# Fitting a nanobody to bacterial dihydrofolate reductase

A surface that mixes oily side chains, charges and exposed backbone poses a chemical dilemma: covering its nonpolar parts pays, but polar groups stripped of water need new partners. Here that surface is a patch of strands and loops on bacterial dihydrofolate reductase, and the binder is a nanobody. None of these binders has been made or assayed, so all structures and outcomes are predictions.

Target sequence: MICLTVIVDENLAIGYENRLLAHIPEDLKHFKEVTSGKVVVMGYNTYLSLPPKSRPLPNRTNVVLTRKDIAIDGVTVKHSVEEVLDMIKEDYAGQEVIIMGGQSIYTQFMPYADKLYITHVFRKFKADAYFPEISPEWEITELKGKRINVSSEYPHVFATYEKK

Starting nanobody: QVQLVETGGGLVQAGGSLRLSCATSGFTSRRVGEGWYRQAPGKERELVASITRRGKIDYADSVKGRFTISRDNAKNTISLEMNSLKPDDTAVYYCNILTQGRGITSNWGQGTQVTVSS

Computed backbone of the complex, before any changes:
């Protein structure tokens, strides 16, 4: 099962100048809950954007998709979407594999996605990176937390999407 | 333009009842979540009750068994029936609707005051 996880603003913005749009402690906790014990797939720039203490992400199988011929300690490196899809089919059948960006990675994996874990922030930020358009075949099946987190500096909700 | 107008607030004695209504209009985007929130003086706005597009209802623990949320799609209204009111229920009550366009937008009404006297 291929799942995308992302934090977006009201226009599906995800980043500016290789940085997240906002620091939201509640989203960091939610991200850990969604991803812990699972395979996570990311682009090289996303991997490098992780804080040094969280690189690779602990308690998760880290996969970096890059065209570069490189090795990264503690990280599985794949060089194409097809290689990642083959790994999932052969080694992780029946498990959730989490795609955590960036923009190019989301765009490449969206056609294969079975589930979306999206944090919607109720702001509009200056941005240069965006999540792919969410087509009408996607339906929200859960709004986690049973409430809007209105006490946050950045009000938000956690949504789970599945295909109709 | 989305408009949310709350009515039904007022002054009531403890143990009394009120019914809040939220008239909604002007939405062009899919509604994915609806709810009532409240904000007491000096406190943060908190969830009271919510209802999803598919009809799943959730309540704050402090109001379970006393408050009932309902939705009437034919009348474009969201209601909150409040029974056994306590002074701690004193707050401004806000209607909220989550709408889905490209992303999700949170839409608030202006609020209605509920005051519960001891």
């Amino acid at each position: 099962m291929i799942c995308l996880t992302v934090i977006v603003d009201e226009n599906l913005a995800i980043g500016y100048e290789n940085r997240l749009l906002a620091h939201i402690p509640e989203d960091l906790k939610h991200f850990k809950e969604v991803t812990s014990g699972k395979v996570v797939v990311m682009g090289y720039n996303t991997y490098l954007s992780l804080p040094p203490k969280s690189r690779p992400l602990p308690n998760r199988t880290n996969v970096v998709l890059t065209r570069k011929d490189i090795a990264i300690d503690g990280v599985t490196v794949k060089h194409s979407v097809e290689e990642v899809l083959d790994m999932i089919k052969e080694d992780y059948a029946g498990q959730e594999v989490i795609i955590m960006g960036g923009q190019s990675i989301y765009t490449q994996f969206m056609p294969y996605a079975d589930k979306l874990y999206i944090t919607h922030v109720f702001r509009k930020f200056k941005a240069d990176a965006y999540f792919p358009e969410i087509s009408p075949e996607w339906e929200i099946t859960e709004l986690k937390g049973k409430r809007i987190n209105v006490s946050s500096e950045y009000p938000h909700v956690f949504a789970t999407y599945e295909k109709k | 333009q989305v408009q949310l107008v709350e009515t039904g607030g007022g002054l009531v004695q403890a143990g009394g009842s009120l019914r809040l209504s939220c008239a909604t209009s002007g939405f062009t985007s899919r509604r994915v979540g609806e709810g009532w929130y409240r904000q007491a003086p000096g406190k943060e706005r908190e969830l009271v009750a919510s209802i999803t597009r598919r009809g799943k209802i959730d309540y704050a623990d402090s109001v379970k068994g006393r408050f009932t949320i309902s939705r009437d799609n034919a009348k474009n209204t969201i209601s909150l029936e409040m029974n056994s009111l306590k002074p701690d229920d004193t707050a401004v009550y806000y209607c909220n609707i989550l709408t889905q366009g490209r992303g999700i937008t949170s839409n608030w009404g202006q609020g209605t005051q509920v005051t519960v006297s001891s």

Numbering runs sequentially along each chain, without an antibody scheme. Every change is in the binder, and each mutant is compared with the parent, the best design up to that point.

## I104->L

Q: What happens when I104 in CDR3 becomes its isomer, leucine?

A: The change is predicted to be neutral, and the parent stays. Isoleucine rests against target H120 and F122, while leucine keeps H120 and trades F122 for I140. The binder's framework also loses contacts with target S151 and R147. One nonpolar fit seems about as good as the other here.

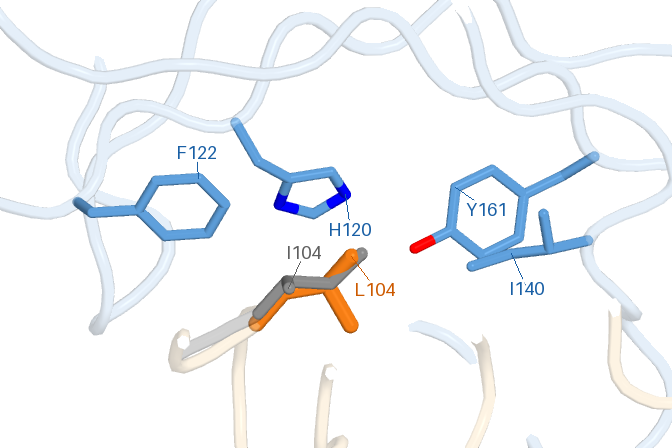
I104->L beside target H120, F122, I140 and Y161, with the old side chain gray, the new one orange and target residues blue. Only one of the repeated predictions is pictured each time, with dashes for its possible hydrogen bonds; the text goes by what most predictions agree on, which may be fewer bonds.

## R54->I

Q: How does isoleucine compare with arginine at CDR2 position 54?

A: It is favored by the calculation, and this mutant becomes the parent. R54 forms a salt bridge with target E139, whereas I54 lies against both E139 and T141. Binder R30 and R53 now pair with E139, so the design probably gains nonpolar contact while still satisfying the acid.

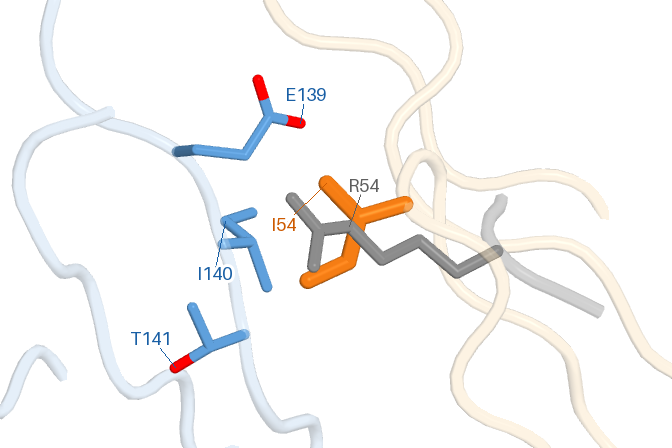
R54->I with target E139, I140 and T141.

## G33->A

Q: What does adding a methyl group to G33 in CDR1 do?

A: The change is predicted to be beneficial and is carried forward. Both residues only graze target L143, so direct contact does not explain the gain. Elsewhere, binder R30 meets target P136 and binder Q100 hydrogen-bonds to the target backbone at I134, while binder R102 loses its salt bridge to target E133. Alanine may help by restricting backbone motion.

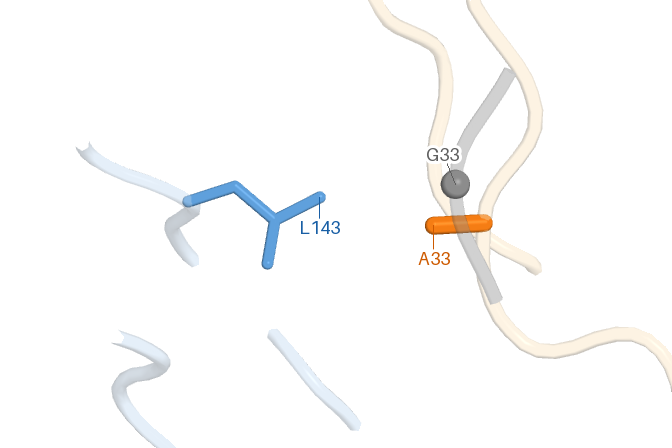
G33->A near target L143.

## I54->G

Q: What if position 54 has no side chain?

A: The calculation disfavors this mutant. Glycine gives up the contacts with target E139 and T141, and binder R30 and R53 lose their salt bridges to E139. Isoleucine therefore appears to supply useful surface, and may also steady its charged neighbors.

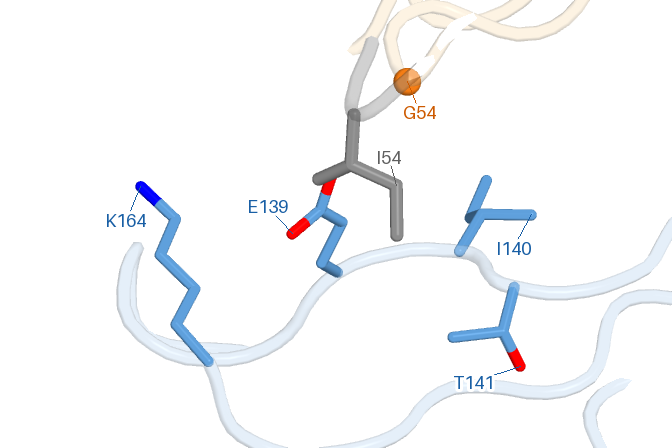
I54->G with target E139, I140, T141 and K164.

## R30->F

Q: How does an aromatic ring fare in place of R30 in CDR1?

A: It is predicted to be deleterious. Arginine touches target P136, hydrogen-bonds to its backbone and pairs with target E139. Phenylalanine has neither a charge nor a side-chain donor, and finds no lasting partner. New contacts elsewhere, with target K146 and V150, apparently do not compensate.

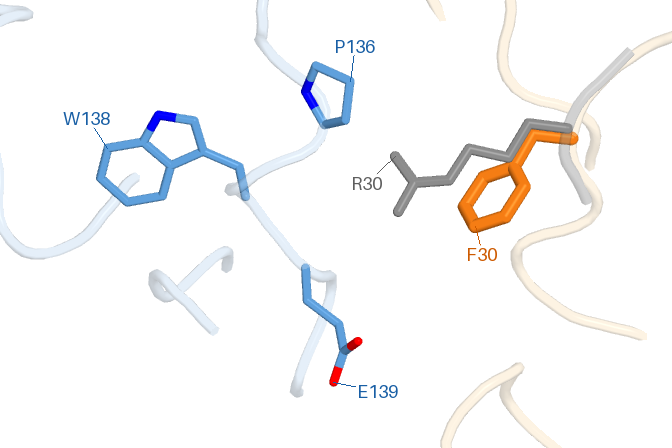
R30->F with target P136, W138 and E139.

## R30->F/R102->H/S106->G

Q: What happens when F30 is combined with histidine at 102 and glycine at 106, both in CDR3?

A: The combination is strongly disfavored by the calculation. F30 again lacks a partner. H102 only brushes target L12 where arginine touched N11, and G106 exchanges contact with target F122 for a backbone hydrogen bond to E10. The nanobody settles differently, losing the bond between its G103 and target E10. R30->F is unfavorable alone, but the further damage cannot be assigned to either CDR3 change.

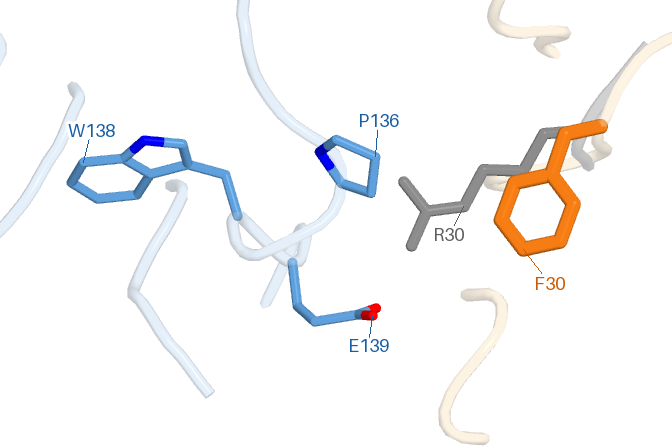
R30->F, one of this mutant's changes, with target P136, W138 and E139.

## I104->L with A33 and I54 present

Q: How does leucine at 104 fare in the current parent?

A: This time it is predicted to be beneficial, and it is adopted. Leucine keeps target H120 and lets go of F122. Binder R45 gains contact with target V150, while binder Q100 loses its bond to target I134. These contacts offer no clear explanation, but the two results suggest that a change's value can depend on its background.

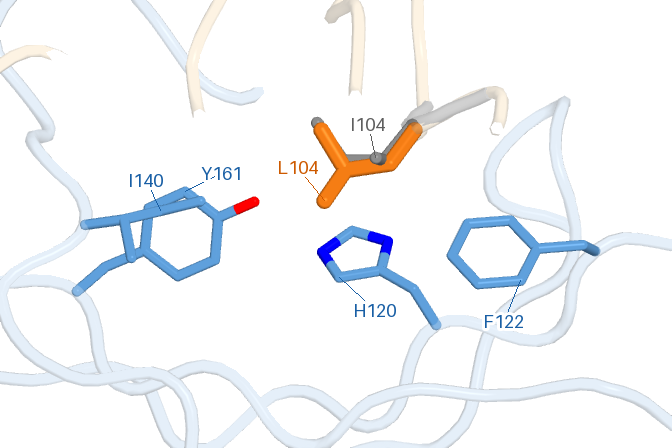
I104->L with target H120, F122, I140 and Y161.

## E34->S/T52->L/Q100->R

Q: What comes of changing one residue in each CDR?

A: The calculation favors the trio, which becomes the new parent. Position 34 in CDR1 makes no persistent target contact before or after. In CDR2, T52 only skims target I140, whereas L52 lies across I140, T141 and L143. In CDR3, Q100 is at the edge of contact with target I134, whereas R100 rests on it and hydrogen-bonds to the target backbone at I134, S135 and W138.

Leucine suits a largely nonpolar strand surface, and arginine's guanidinium group suits a cluster of backbone carbonyls. Both are plausible contributors, but no mutant separates the three changes.

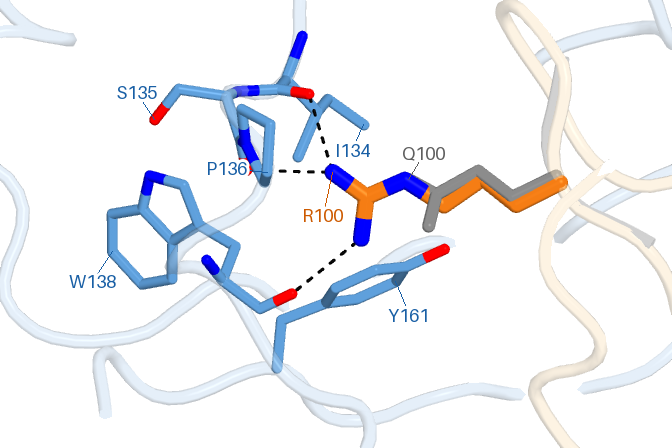
Q100->R, one of this mutant's changes, with target I134, S135, P136, W138 and Y161.

## L104->Y

Q: What does tyrosine do at position 104?

A: It is predicted to be strongly deleterious. Leucine sits against target H120 and I140. Tyrosine keeps H120, leaves I140, reaches L12 and I134, and bonds backbone to backbone with E10. Meanwhile binder R102 loses target N11, L12 and E133, suggesting that the ring fits only by displacing part of CDR3.

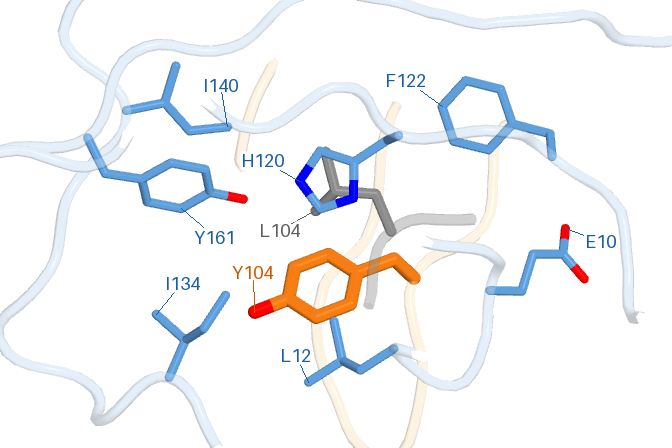
L104->Y with target E10, L12, H120, F122, I134, I140 and Y161.

## R102->L

Q: What if CDR3 position 102 carries leucine instead of arginine?

A: The predicted effect is neutral, so R102 remains. Leucine preserves the contacts with target N11 and L12 but cannot form the salt bridge that arginine makes with E133 in this parent. That pair may contribute little, as is common when charges remain near water.

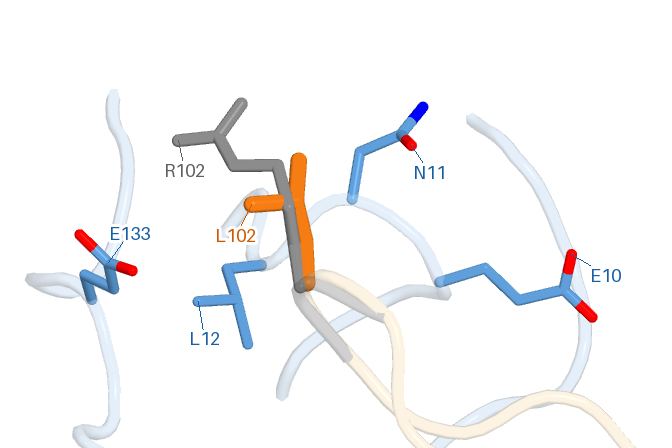
R102->L with target E10, N11, L12 and E133.

## R100->Y/L104->H/S106->V

Q: How do tyrosine, histidine and valine fare together in CDR3?

A: This mutant is disfavored by the calculation. Y100 lies along target S135, P136 and W138, but keeps only the W138 bond from arginine's backbone network. H104 leaves target H120 and I140 for L12, and V106 adds target E10 to its F122 contact. The binder moves on the target, and its R30 loses both the P136 bond and the E139 salt bridge. Any of the changes could be responsible.

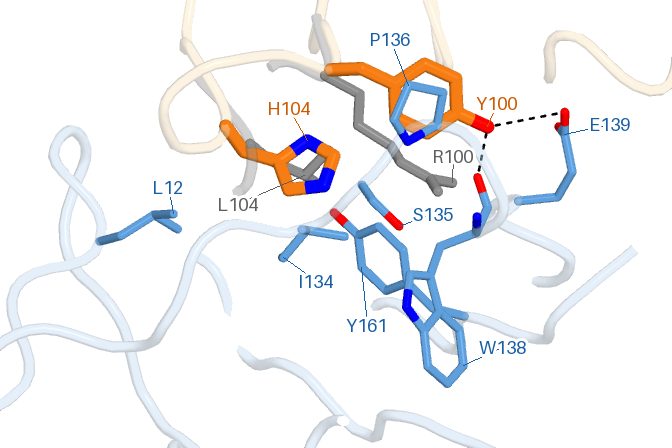
R100->Y and L104->H, with the old binder laid onto the new pose, beside target L12, I134, S135, P136, W138, E139 and Y161.

## T105->V

Q: What follows from swapping the hydroxyl of T105 in CDR3 for a methyl?

A: The calculation finds the swap neutral, and threonine stays. These similarly shaped residues both lean on target E10, so the hydroxyl appears to add little.

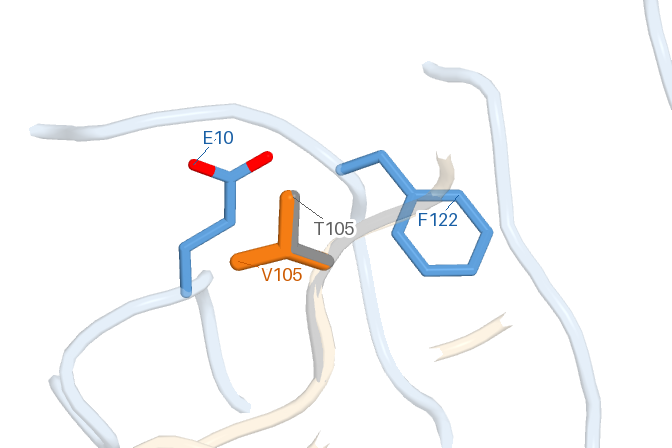
T105->V with target E10 and F122.

## G103->N

Q: How does CDR3 respond to asparagine in place of G103?

A: The change is strongly disfavored by the calculation. Glycine bonds backbone to backbone with target E10. Asparagine touches E10 and still hydrogen-bonds to its backbone, but the original pairing is gone. Binder R102 also loses target N11 and L12, and binder L98 loses target F122. The loop probably needs glycine's small size or backbone freedom to approach this closely.

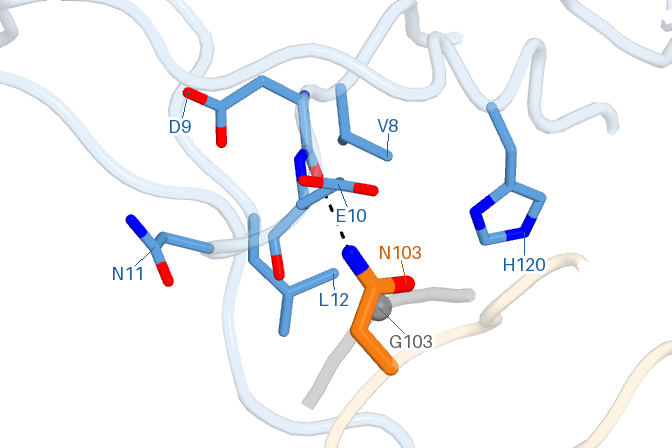
G103->N with target V8, D9, E10, N11, L12 and H120.

## I54->L

Q: Does the branching of the side chain at 54 matter?

A: Leucine is predicted to be neutral, and I54 is retained. Leucine keeps target E139 but no longer reaches T141. Taken with the arginine and glycine results, this suggests that a medium aliphatic side chain matters more than its exact shape.

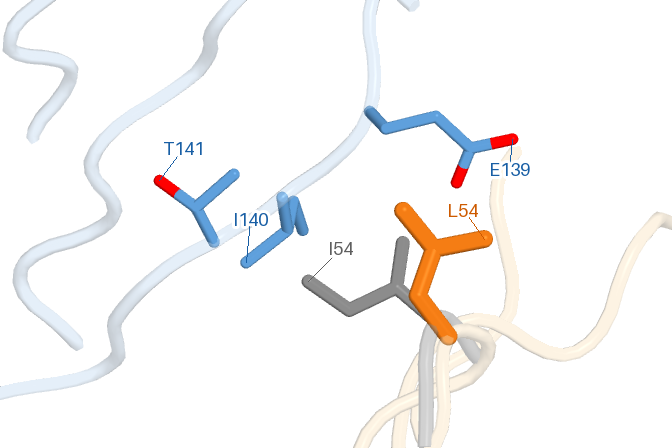
I54->L with target E139, I140 and T141.

## L104->F

Q: What about phenylalanine, a ring without a hydroxyl, at 104?

A: It is predicted to be strongly deleterious. The ring keeps target H120 and I140 and adds F122 and V157. However, binder R100 loses its bonds to the target backbone at S135 and W138, and binder R102 leaves target N11. As with tyrosine, a bulkier residue touches more of the target, apparently at its neighbors' expense.

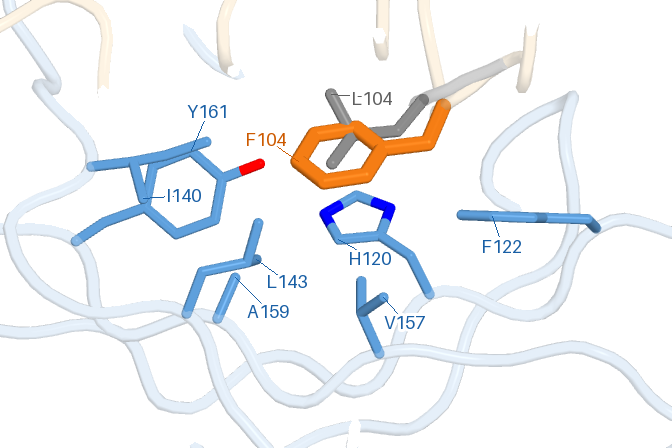
L104->F with target H120, F122, I140, L143, V157, A159 and Y161.

## S50->D

Q: What does a negative charge at CDR2 position 50 bring?

A: The outcome is predicted to be neutral, leaving the parent unchanged. Serine makes only glancing contact with target R147. Aspartate forms a salt bridge with target K146, as does binder D58 in this mutant. The attraction may be offset by the cost of taking water from the charges.

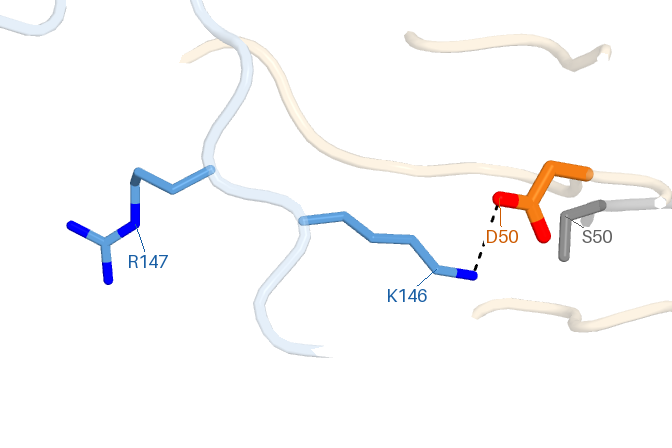
S50->D with target K146 and R147.

## R30->Y/R53->K/L104->P

Q: What results from tyrosine in CDR1, lysine in CDR2 and proline in CDR3?

A: The calculation strongly disfavors this set. Y30 loses arginine's links to target P136 and E139. K53 preserves the salt bridge to E139 but sits near the positive charge of target K164. P104 keeps target H120 and loses I140, and binder G103 no longer bonds to target E10, perhaps because proline constrains the loop. The individual costs cannot be separated.

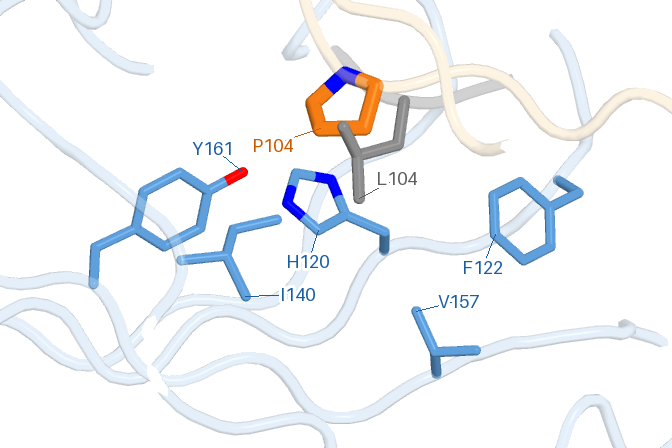
L104->P, one of this mutant's changes, with target H120, F122, I140, V157 and Y161.

## L98->S

Q: How does serine do in place of L98 in CDR3?

A: It is predicted to be deleterious. Leucine lies against target F122 and L143, while the short, polar serine holds no contact with the target. Leaving this nonpolar patch uncovered is the likely cost.

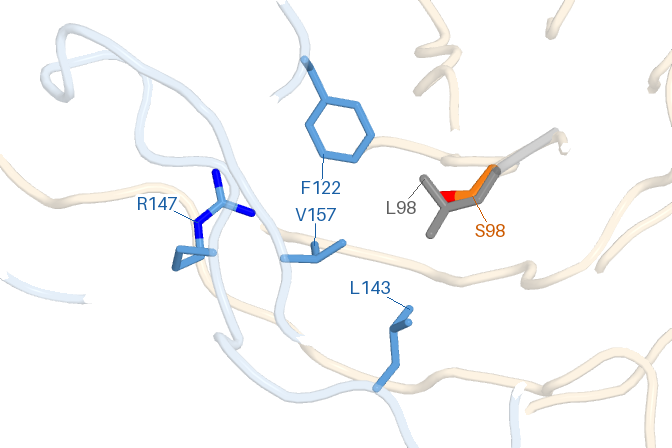
L98->S with target F122, L143, R147 and V157.

## What this target asks of a binder

The best design overall carries G33->A/E34->S/T52->L/R54->I/Q100->R/I104->L. The calculation favors it strongly over the starting nanobody, and its interface is modelled with confidence.

Final nanobody: QVQLVETGGGLVQAGGSLRLSCATSGFTSRRVASGWYRQAPGKERELVASILRIGKIDYADSVKGRFTISRDNAKNTISLEMNSLKPDDTAVYYCNILTRGRGLTSNWGQGTQVTVSS

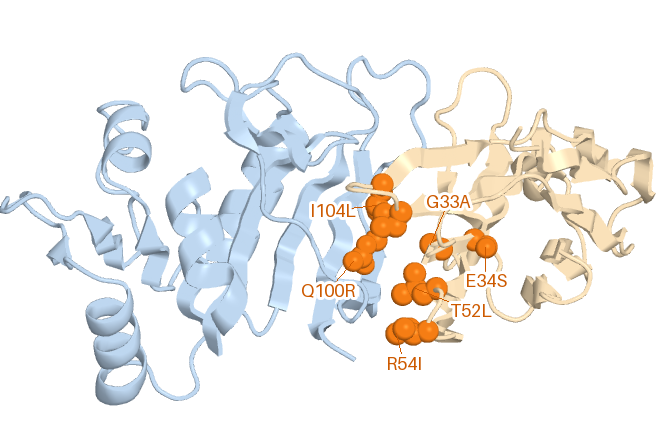
The whole final complex, with the target pale blue, the binder pale orange and side chains that differ from the start as orange spheres.

The predictions favor medium aliphatic side chains over the target's strands: binder L98 on F122 and L143, L104 on H120 and I140, and isoleucine or leucine at 54 beside E139. Alanine is preferred to glycine at binder position 33, for reasons the contacts leave open.

Along the polar edge, they favor binder R30, which pairs with target E139 and bonds to the P136 backbone, and G103, which meets the target backbone at E10. Binder L52 on target I140, T141 and L143, and binder R100 against the target backbone at I134, S135 and W138, fit the same pattern, though their support comes jointly with S34.

The calculation disfavors aromatic rings at binder positions 30 and 104, asparagine at 103, glycine at 54 and serine at 98. It is indifferent to leucine at 102, valine at 105 and aspartate at 50. On this surface, an added contact or salt bridge is no guarantee of a predicted gain, especially when it disturbs CDR3's hold on the target backbone.